A phenylalanine lies on a strand of Immunity protein 51, from Isosphaeraceae, offering its ring to a binder. With a nearby tyrosine it forms an aromatic patch bordered by acidic side chains, and this is where the starting nanobody sits. Every structure and binding effect described here is computed, and however plausible, none has been measured.

Target sequence: MGGEAYFVAPDACPRRSVSDHVQQLTATGYPCREEADEWGHWVVFDGLESTLNFTVEEGVAVFATFEMAVMNDPPELFDAVERAFAEAGWETGPVEEG

Starting nanobody: QVQLQESGGGLVQPGGSLRLSCAASGSLSNTIALGWYRQDPGKGRELVALILGDGRIYYAGSVKGRFTISRDNAKNTVYLEMSSLKPEDTAVYYCNALIRRDDGRVVQFWGQGTQVTVSS

Structure prediction before any mutation:
């Protein structure tokens, strides 16, 4: 399993959609797109294997997890994703496997 | 270290109900998130239900109104009550916990999974 991170929007955080997060990540140099299905909102990065999974309530992103494909994707992606969420005011942090 | 043990899966008819339990071998205090995920063969694990550390609860759209996540603080146990089950709910269900350690590190724990099969 690759590296992982969690992201939590505090209750007072400005409301942001998945599309807002996609725009922010693309602007930092990691083009990506949302792939929504019946169970959730996934973000995939063009040409890469790492993924974000968003929890969305009434159009507002409230929680996300990031699974980094450390063997295949540039390690700088992890830092860029964490930075983007931190700049959006979310609580962020790496996740270790227990 | 915390170990998570799921139970309560099985075979059930459409429209039926099941209660999944996830017993933790250690404290679930100081959690970032507690959740249930499910996995179809050949796909990644998908969120079903989530309790955040501040108490906010969220559900995947496909289960909202039918499934209820809860916890019992005295038993260090997380539950998923499933009703109005449909064949598309067939999956292996996994319990997940993101726990913050005293030194600030966040550690993820997964259970082994429990099979739910909804079939006529």
């Amino acid at each position: 399993m690759g590296g992982e991170a969690y992201f939590v929007a505090p209750d007072a955080c400005p409301r942001r959609s998945v599309s807002d997060h996609v725009q922010q990540l693309t602007a930092t140099g990691y083009p990506c797109r949302e792939e929504a299905d019946e169970w959730g909102h996934w973000v995939v990065f063009d040409g890469l294997e790492s993924t974000l999974n968003f929890t969305v309530e009434e159009g507002v992103a409230v929680f996300a997890t990031f699974e980094m494909a450390v063997m295949n994707d540039p390690p700088e992606l992890f830092d860029a994703v964490e930075r983007a969420f931190a700049e959006a005011g979310w609580e962020t942090g790496p996740v270790e496997e227990g | 270290q915390v170990q998570l043990q799921e139970s309560g899966g099985g075979l059930v008819q459409p429209g039926g109900s099941l209660r999944l339990s996830c017993a933790a071998s250690g404290s679930l205090s100081n959690t970032i998130a507690l959740g249930w995920y499910r996995q179809d063969p050949g796909k990644g694990r998908e969120l079903v239900a989530l309790i955040l550390g501040d108490g906010r609860i969220y559900y995947a759209g496909s289960v909202k109104g039918r499934f209820t996540i809860s916890r019992d603080n005295a038993k260090n146990t997380v539950y998923l009550e499933m009703s109005s089950l449909k064949p598309e709910d067939t999956a292996v269900y996994y319990c997940n916990a993101l726990i913050r350690r005293d030194d600030g590190r966040v550690v993820q724990f997964w259970g082994q999974g429990t099979q739910v099969t909804v079939s006529s």

At the outset, binder Ala33, Leu50, Leu52 and Leu98 gather around that phenylalanine, target Phe63. The binder's CDR3 loop pairs backbone to backbone with the target's acidic C-terminal stretch, while its framework cradles target Trp39. Each variant is made from, and compared with, the best design so far, called the working design.

What Leu98→Trp and Val106→Gly produce in the binder is far weaker predicted binding. Both original CDR3 residues touch target Tyr6, and Leu98 also reaches target Phe63 and Val95. The variant cannot be placed reliably on the target. Tryptophan may crowd the patch while glycine loosens the loop, but the two effects cannot be separated.

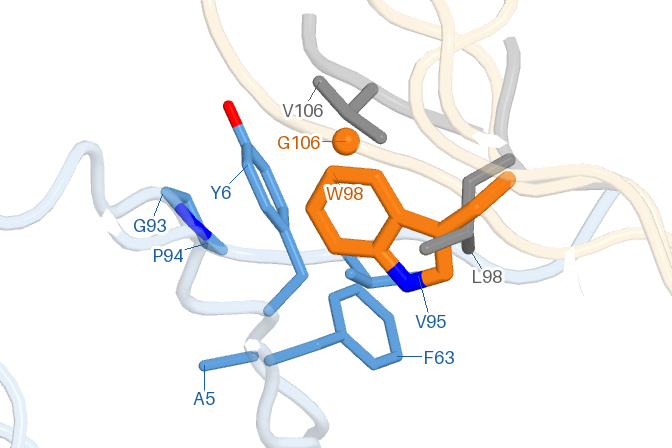
Leu98→Trp and Val106→Gly are overlaid on the earlier pose, with old side chains gray, new ones orange, and target residues including Tyr6 and Phe63 blue. Here and below, any dashes link polar atoms that lie close in one sampled model; the text counts only contacts that most of the models share.

The bottom line on Ser29→Asp is that modelled binding is essentially unaffected. Neither residue at this CDR1 position keeps a steady contact with the target, so the added charge probably has little to act on. The starting sequence remains the working design.

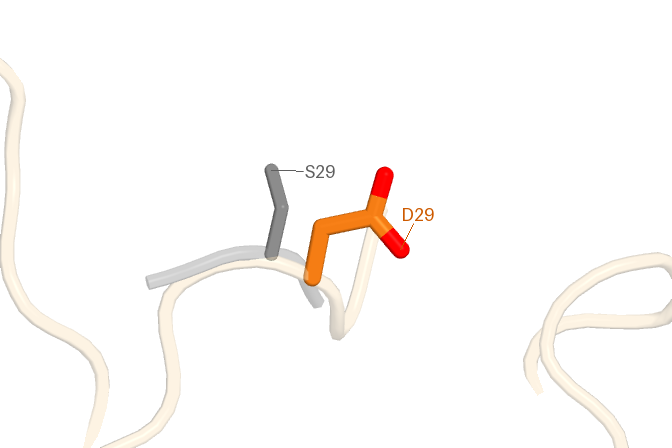
Ser29→Asp is shown with no target residue close enough to draw.

With Ile32→Val and Phe109→Val, predicted affinity stays about level with the working design. Binder Val32 rests on target Tyr6 as isoleucine does, while Val109 gives up phenylalanine's contact with target Gly98. That contact appears to be worth little, and neither mutation is kept.

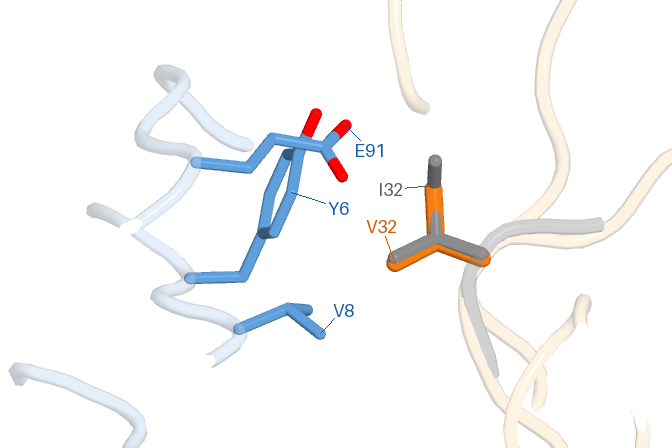
Ile32→Val is shown beside target Tyr6, Val8 and Glu91.

Incorporating Ala33→Trp is expected to reduce affinity sharply. In CDR1, alanine's methyl group sits against target Phe63, and with tryptophan there no dependable binding arrangement emerges. A rigid double ring is probably more than this space can hold.

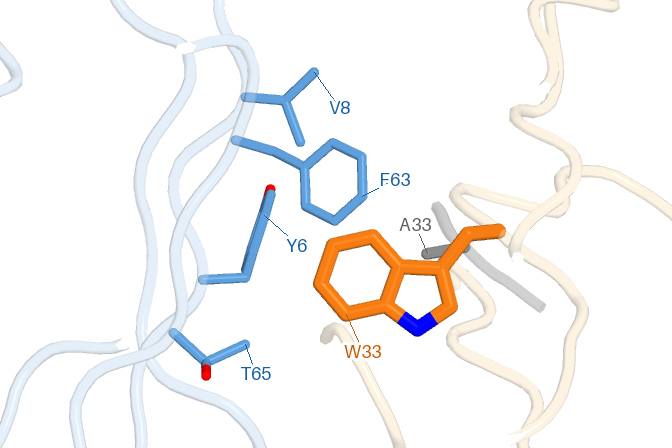
Ala33→Trp is shown with target Tyr6, Val8, Phe63 and Thr65.

What Ala33→Met and Gln108→Lys produce is tighter predicted binding, and both enter the working design. Binder Met33 still meets target Phe63, with a flexible chain that can plausibly bend to fit where tryptophan cannot. In CDR3, Lys108 turns glutamine's hydrogen bonds with target Glu4 and Glu97 into salt bridges. It loses contact with target Val95 but keeps the backbone bonds to target Glu96 and Gly98. Elsewhere, binder Lys64 gains a salt bridge to target Glu58. Positive charge suits this acidic edge, though either mutation could account for the gain.

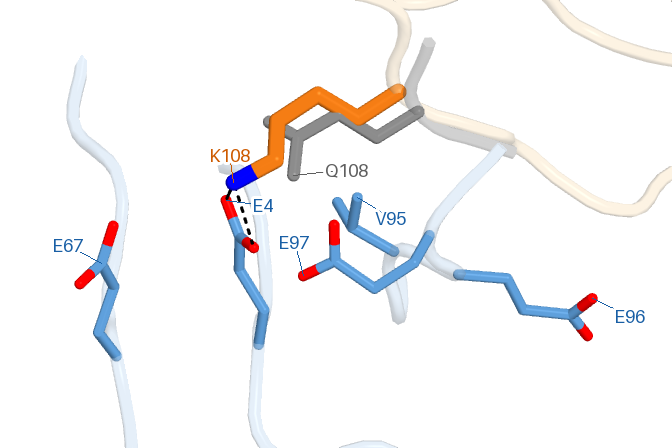
Gln108→Lys is shown with target Glu4, Val95, Glu96 and Glu97.

The bottom line on Arg105→Glu with Val107→Pro is much poorer modelled binding. Both original CDR3 residues lie against target Glu96, the arginine forming a salt bridge, and the variant has no trustworthy placement. Glutamate would bring like charges together, and proline may distort the backbone between two residues that hydrogen-bond to the target.

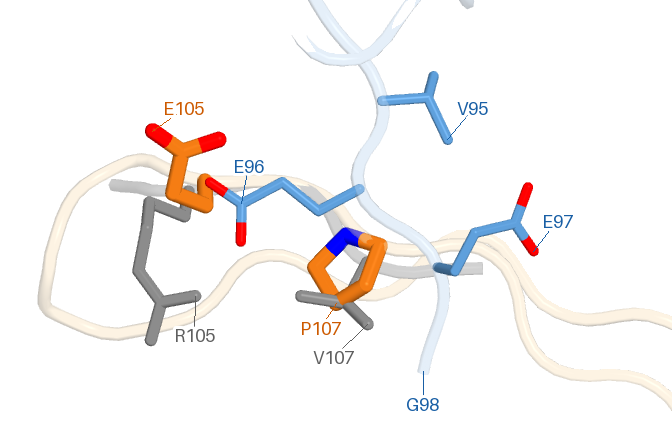
Arg105→Glu and Val107→Pro are overlaid on the earlier pose beside target Val95 through Gly98.

For the variant carrying Arg56→Tyr, Tyr58→Leu and Arg105→Ile, predicted affinity sinks far below the working design. In CDR2, binder Arg56 bonds to the backbone of target Ala9 and pairs with target Asp11, while binder Tyr58 leans on target Glu57 and Val62. Binder Arg105 pairs with target Glu96. No convincing complex forms after the changes, perhaps because two salt bridges to an acidic target go at once.

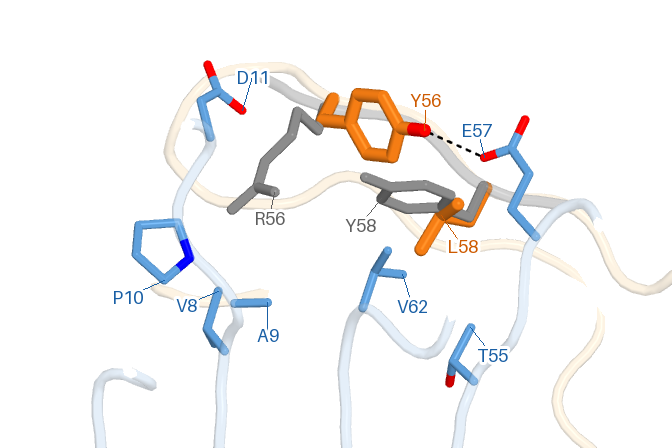
Tyr58→Leu and Arg56→Tyr are shown with target Ala9, Asp11, Glu57 and Val62.

Incorporating Asp54→Gly is predicted to reduce affinity. Neither residue at this CDR2 position touches the target consistently, although the salt bridge from binder Lys64 to target Glu58 disappears. Local contacts do not explain the loss; glycine may simply leave the loop too mobile.

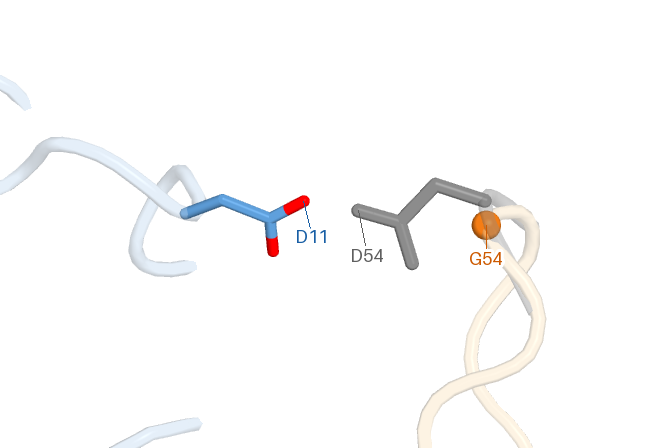
Asp54→Gly is shown near target Asp11.

What Leu50→Met, Arg105→Tyr and Val106→Trp produce is tighter computed binding, and all three are carried forward. Where binder Val106 rests only on target Tyr6, tryptophan spreads across target Tyr6, Val8, Glu91, Thr92 and Gly93, and a backbone bond to target Pro94 joins the one to Glu96. Binder Tyr105 settles on Pro94, and binder Arg101 takes over the salt bridge to Glu96. Binder Met50 stays on target Phe63.

Nearby, binder Lys108 gains a hold on target Tyr6, while binder Ile32 and Leu52 slip off the aromatic patch and Lys64 loses its bridge to target Glu58. The broad reach of the tryptophan is an appealing explanation for the gain, but it is not tested alone.

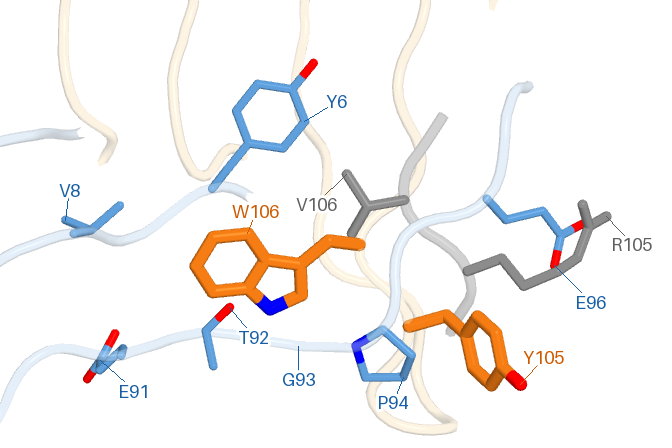
Val106→Trp and Arg105→Tyr are shown with target Tyr6, Val8, Glu91, Pro94 and Glu96.

The bottom line on Arg100→Tyr with Trp106→Phe is far poorer predicted binding. Binder Tyr100 offers target Glu91 a hydrogen bond in place of a salt bridge. Binder Phe106 preserves the backbone pairing, but its smaller ring no longer reaches target Val8 or Glu91. Lost charge, lost surface or both may be responsible.

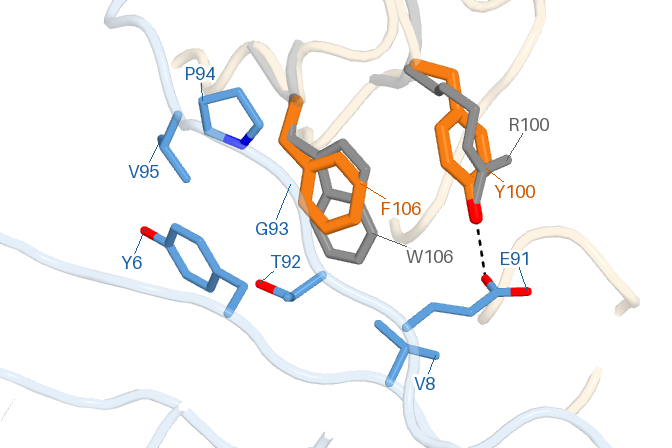
Trp106→Phe and Arg100→Tyr are shown with target Tyr6, Val8 and Glu91 through Val95.

The Met50→Tyr variant's modelled affinity falls far below the working design. Tyrosine keeps methionine's contact with target Phe63 and even adds packing and a hydrogen bond at target Thr55. However, binder Arg56 comes away from target Asp11, and binder Asp54 now lies close to that like charge. The stiff ring may push CDR2 out of position, so a new hydrogen bond need not mean a better fit.

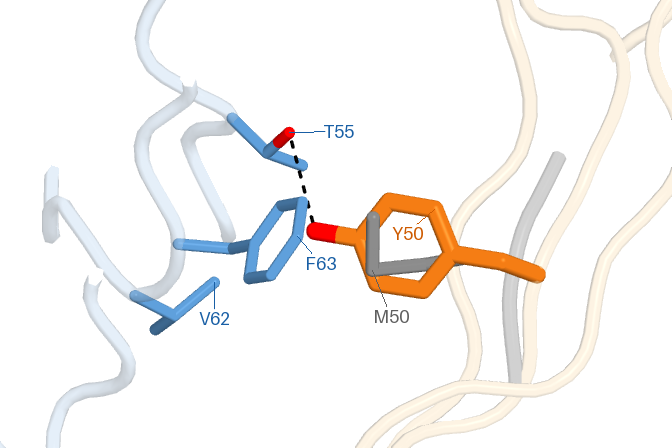
Met50→Tyr is shown with target Thr55, Val62 and Phe63.

Incorporating Tyr58→Arg, Leu98→Trp and Arg101→Ile is expected to cut affinity severely. In the working design, binder Tyr58 covers target Thr55, Glu57 and Val62, binder Leu98 touches target Tyr6, and binder Arg101 pairs with target Glu96. The variant finds no reliable binding position. Both variants so far with Trp98 behave this way, which suggests crowding, though each carries other mutations.

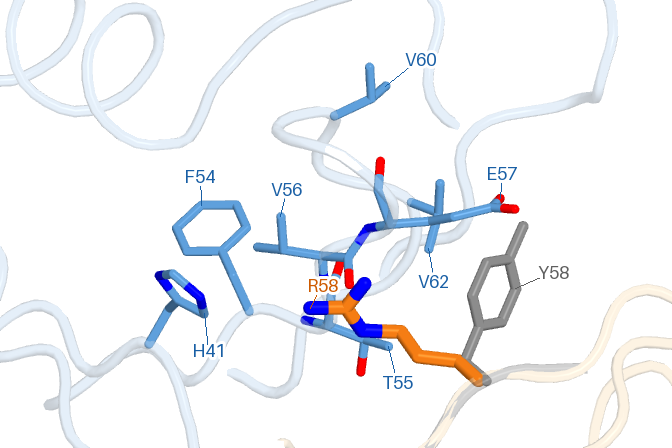
Tyr58→Arg is overlaid on the earlier pose near target Thr55, Glu57 and Val62.

What Tyr105→Arg, Trp106→Val and Lys108→Gln produce, by restoring the starting CDR3, is weaker predicted binding. Binder Arg105 reclaims target Glu96, but binder Arg101 loses it. Valine gives up most of tryptophan's footprint and the backbone bond to target Pro94, and glutamine cannot form salt bridges with target Glu4 and Glu97. Contacts regained by binder Ile32 and Leu52 apparently do not compensate.

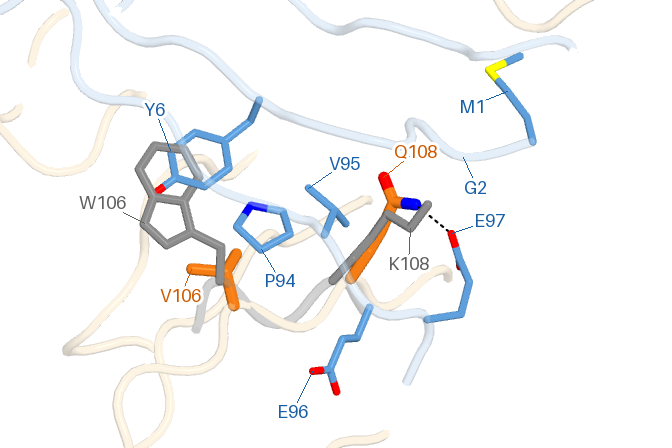
Lys108→Gln and Trp106→Val are shown with target Tyr6 and Pro94 through Glu97.

The bottom line on Tyr58→Pro is improved computed binding, so proline joins the working design. Its compact ring stays against target Thr55 and Val62 while letting go of target Glu57. Binder Ile32 now reaches target Val8, and binder Leu52 reaches target Val62. Proline may stiffen CDR2 or let it settle closer. The gain comes even though binder Arg56 leaves target Asp11 and binder Asp54 approaches it, so those same shifts are unlikely to explain the Met50→Tyr result by themselves.

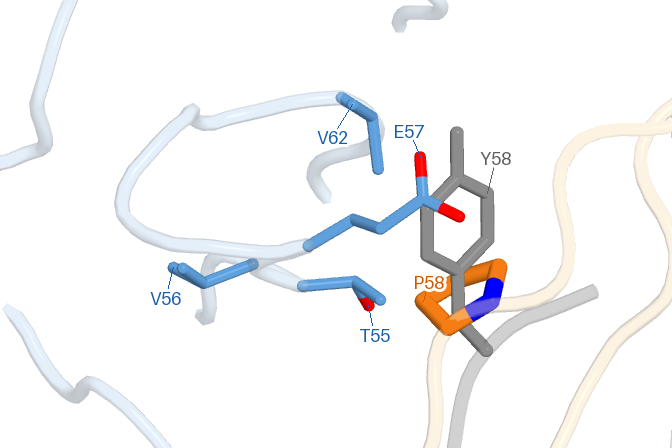
Tyr58→Pro is shown with target Thr55, Val56, Glu57 and Val62.

The Arg56→Ser variant's predicted affinity drops below the working design. Arginine here bonds to the backbone of target Ala9 and lays its long chain over target Glu57 and Val62. Serine makes only a hydrogen bond to that glutamate, and binder Asp54 comes into contact with target Asp11. The short side chain probably cannot span this part of the site.

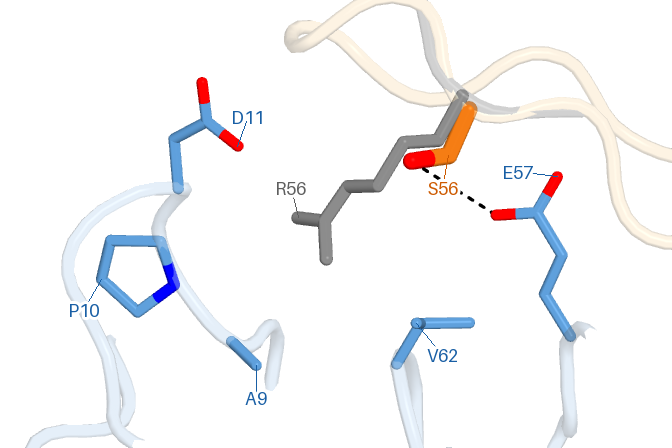
Arg56→Ser is shown with target Ala9, Asp11, Glu57 and Val62.

Incorporating Ile32→Val, Ile57→Leu and Val107→Ile is predicted to lower affinity. The mutated residues' own contacts do not explain it: binder Val32 still meets target Val8, Leu57 keeps a backbone bond to target Glu57, and Ile107, like valine, only grazes the target's tail. The cost may be indirect. Binder Arg100 trades its salt bridge with target Glu91 for a bond to the backbone of target Thr92, and binder Lys108 loses its hydrogen bond to target Tyr6, although binder Trp106 gains contacts.

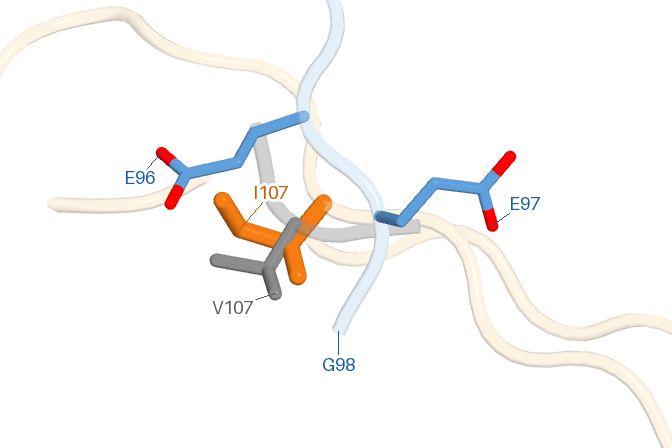
Val107→Ile is shown beside target Glu96, Glu97 and Gly98.

What Met50→Leu, Ile57→Thr and Tyr105→Arg produce is weaker modelled binding. Leucine touches target Thr55 and Phe63 as methionine does, threonine loses the backbone bond to target Glu57, and arginine exchanges contact with target Pro94 for a salt bridge to target Glu96. Binder Ile32 and Leu98 also part from target Val8 and Phe63, respectively. The added charge pair seems not to repay the looser packing.

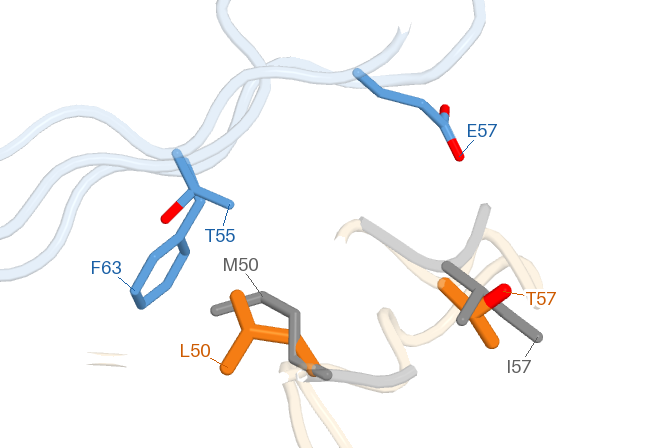
Met50→Leu and Ile57→Thr are shown with target Thr55, Glu57 and Phe63.

The best design overall carries Ala33→Met, Leu50→Met, Tyr58→Pro, Arg105→Tyr, Val106→Trp and Gln108→Lys. It is predicted to bind far better than the starting nanobody, with a confidently modelled interface.

Final nanobody: QVQLQESGGGLVQPGGSLRLSCAASGSLSNTIMLGWYRQDPGKGRELVAMILGDGRIPYAGSVKGRFTISRDNAKNTVYLEMSSLKPEDTAVYYCNALIRRDDGYWVKFWGQGTQVTVSS

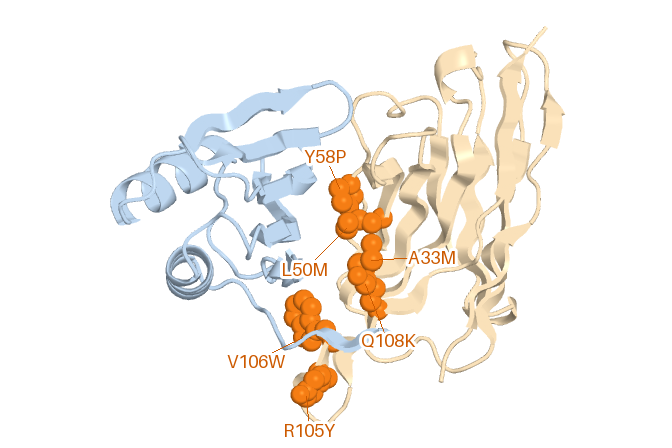
The final complex is shown with the target pale blue, the binder pale orange and the mutated side chains as orange spheres.

For this target, the predictions favor a CDR3 whose backbone pairs with target Pro94, Glu96 and Gly98, with a broad tryptophan at binder position 106 and a tyrosine at 105. They also favor positive charges matched to the acidic border: binder Arg100 to target Glu91, binder Arg101 to target Glu96, and binder Lys108 to target Glu4 and Glu97. These preferences come from combined mutations, so they are best read as a set.

Around target Phe63, the favored side chains are nonpolar and pliable, with methionine at binder positions 33 and 50 and leucine at 98. Single mutations support a compact proline at binder position 58 and a long arginine at 56. The framework contact with target Trp39 persists, but its worth is untested. The predictions argue against tryptophan at binder position 33, tyrosine at 50 and glycine at 54. Less directly, they also disfavor tryptophan at 98, a smaller residue at 106, and glutamate or proline in the CDR3 segment that runs along the target's acidic tail.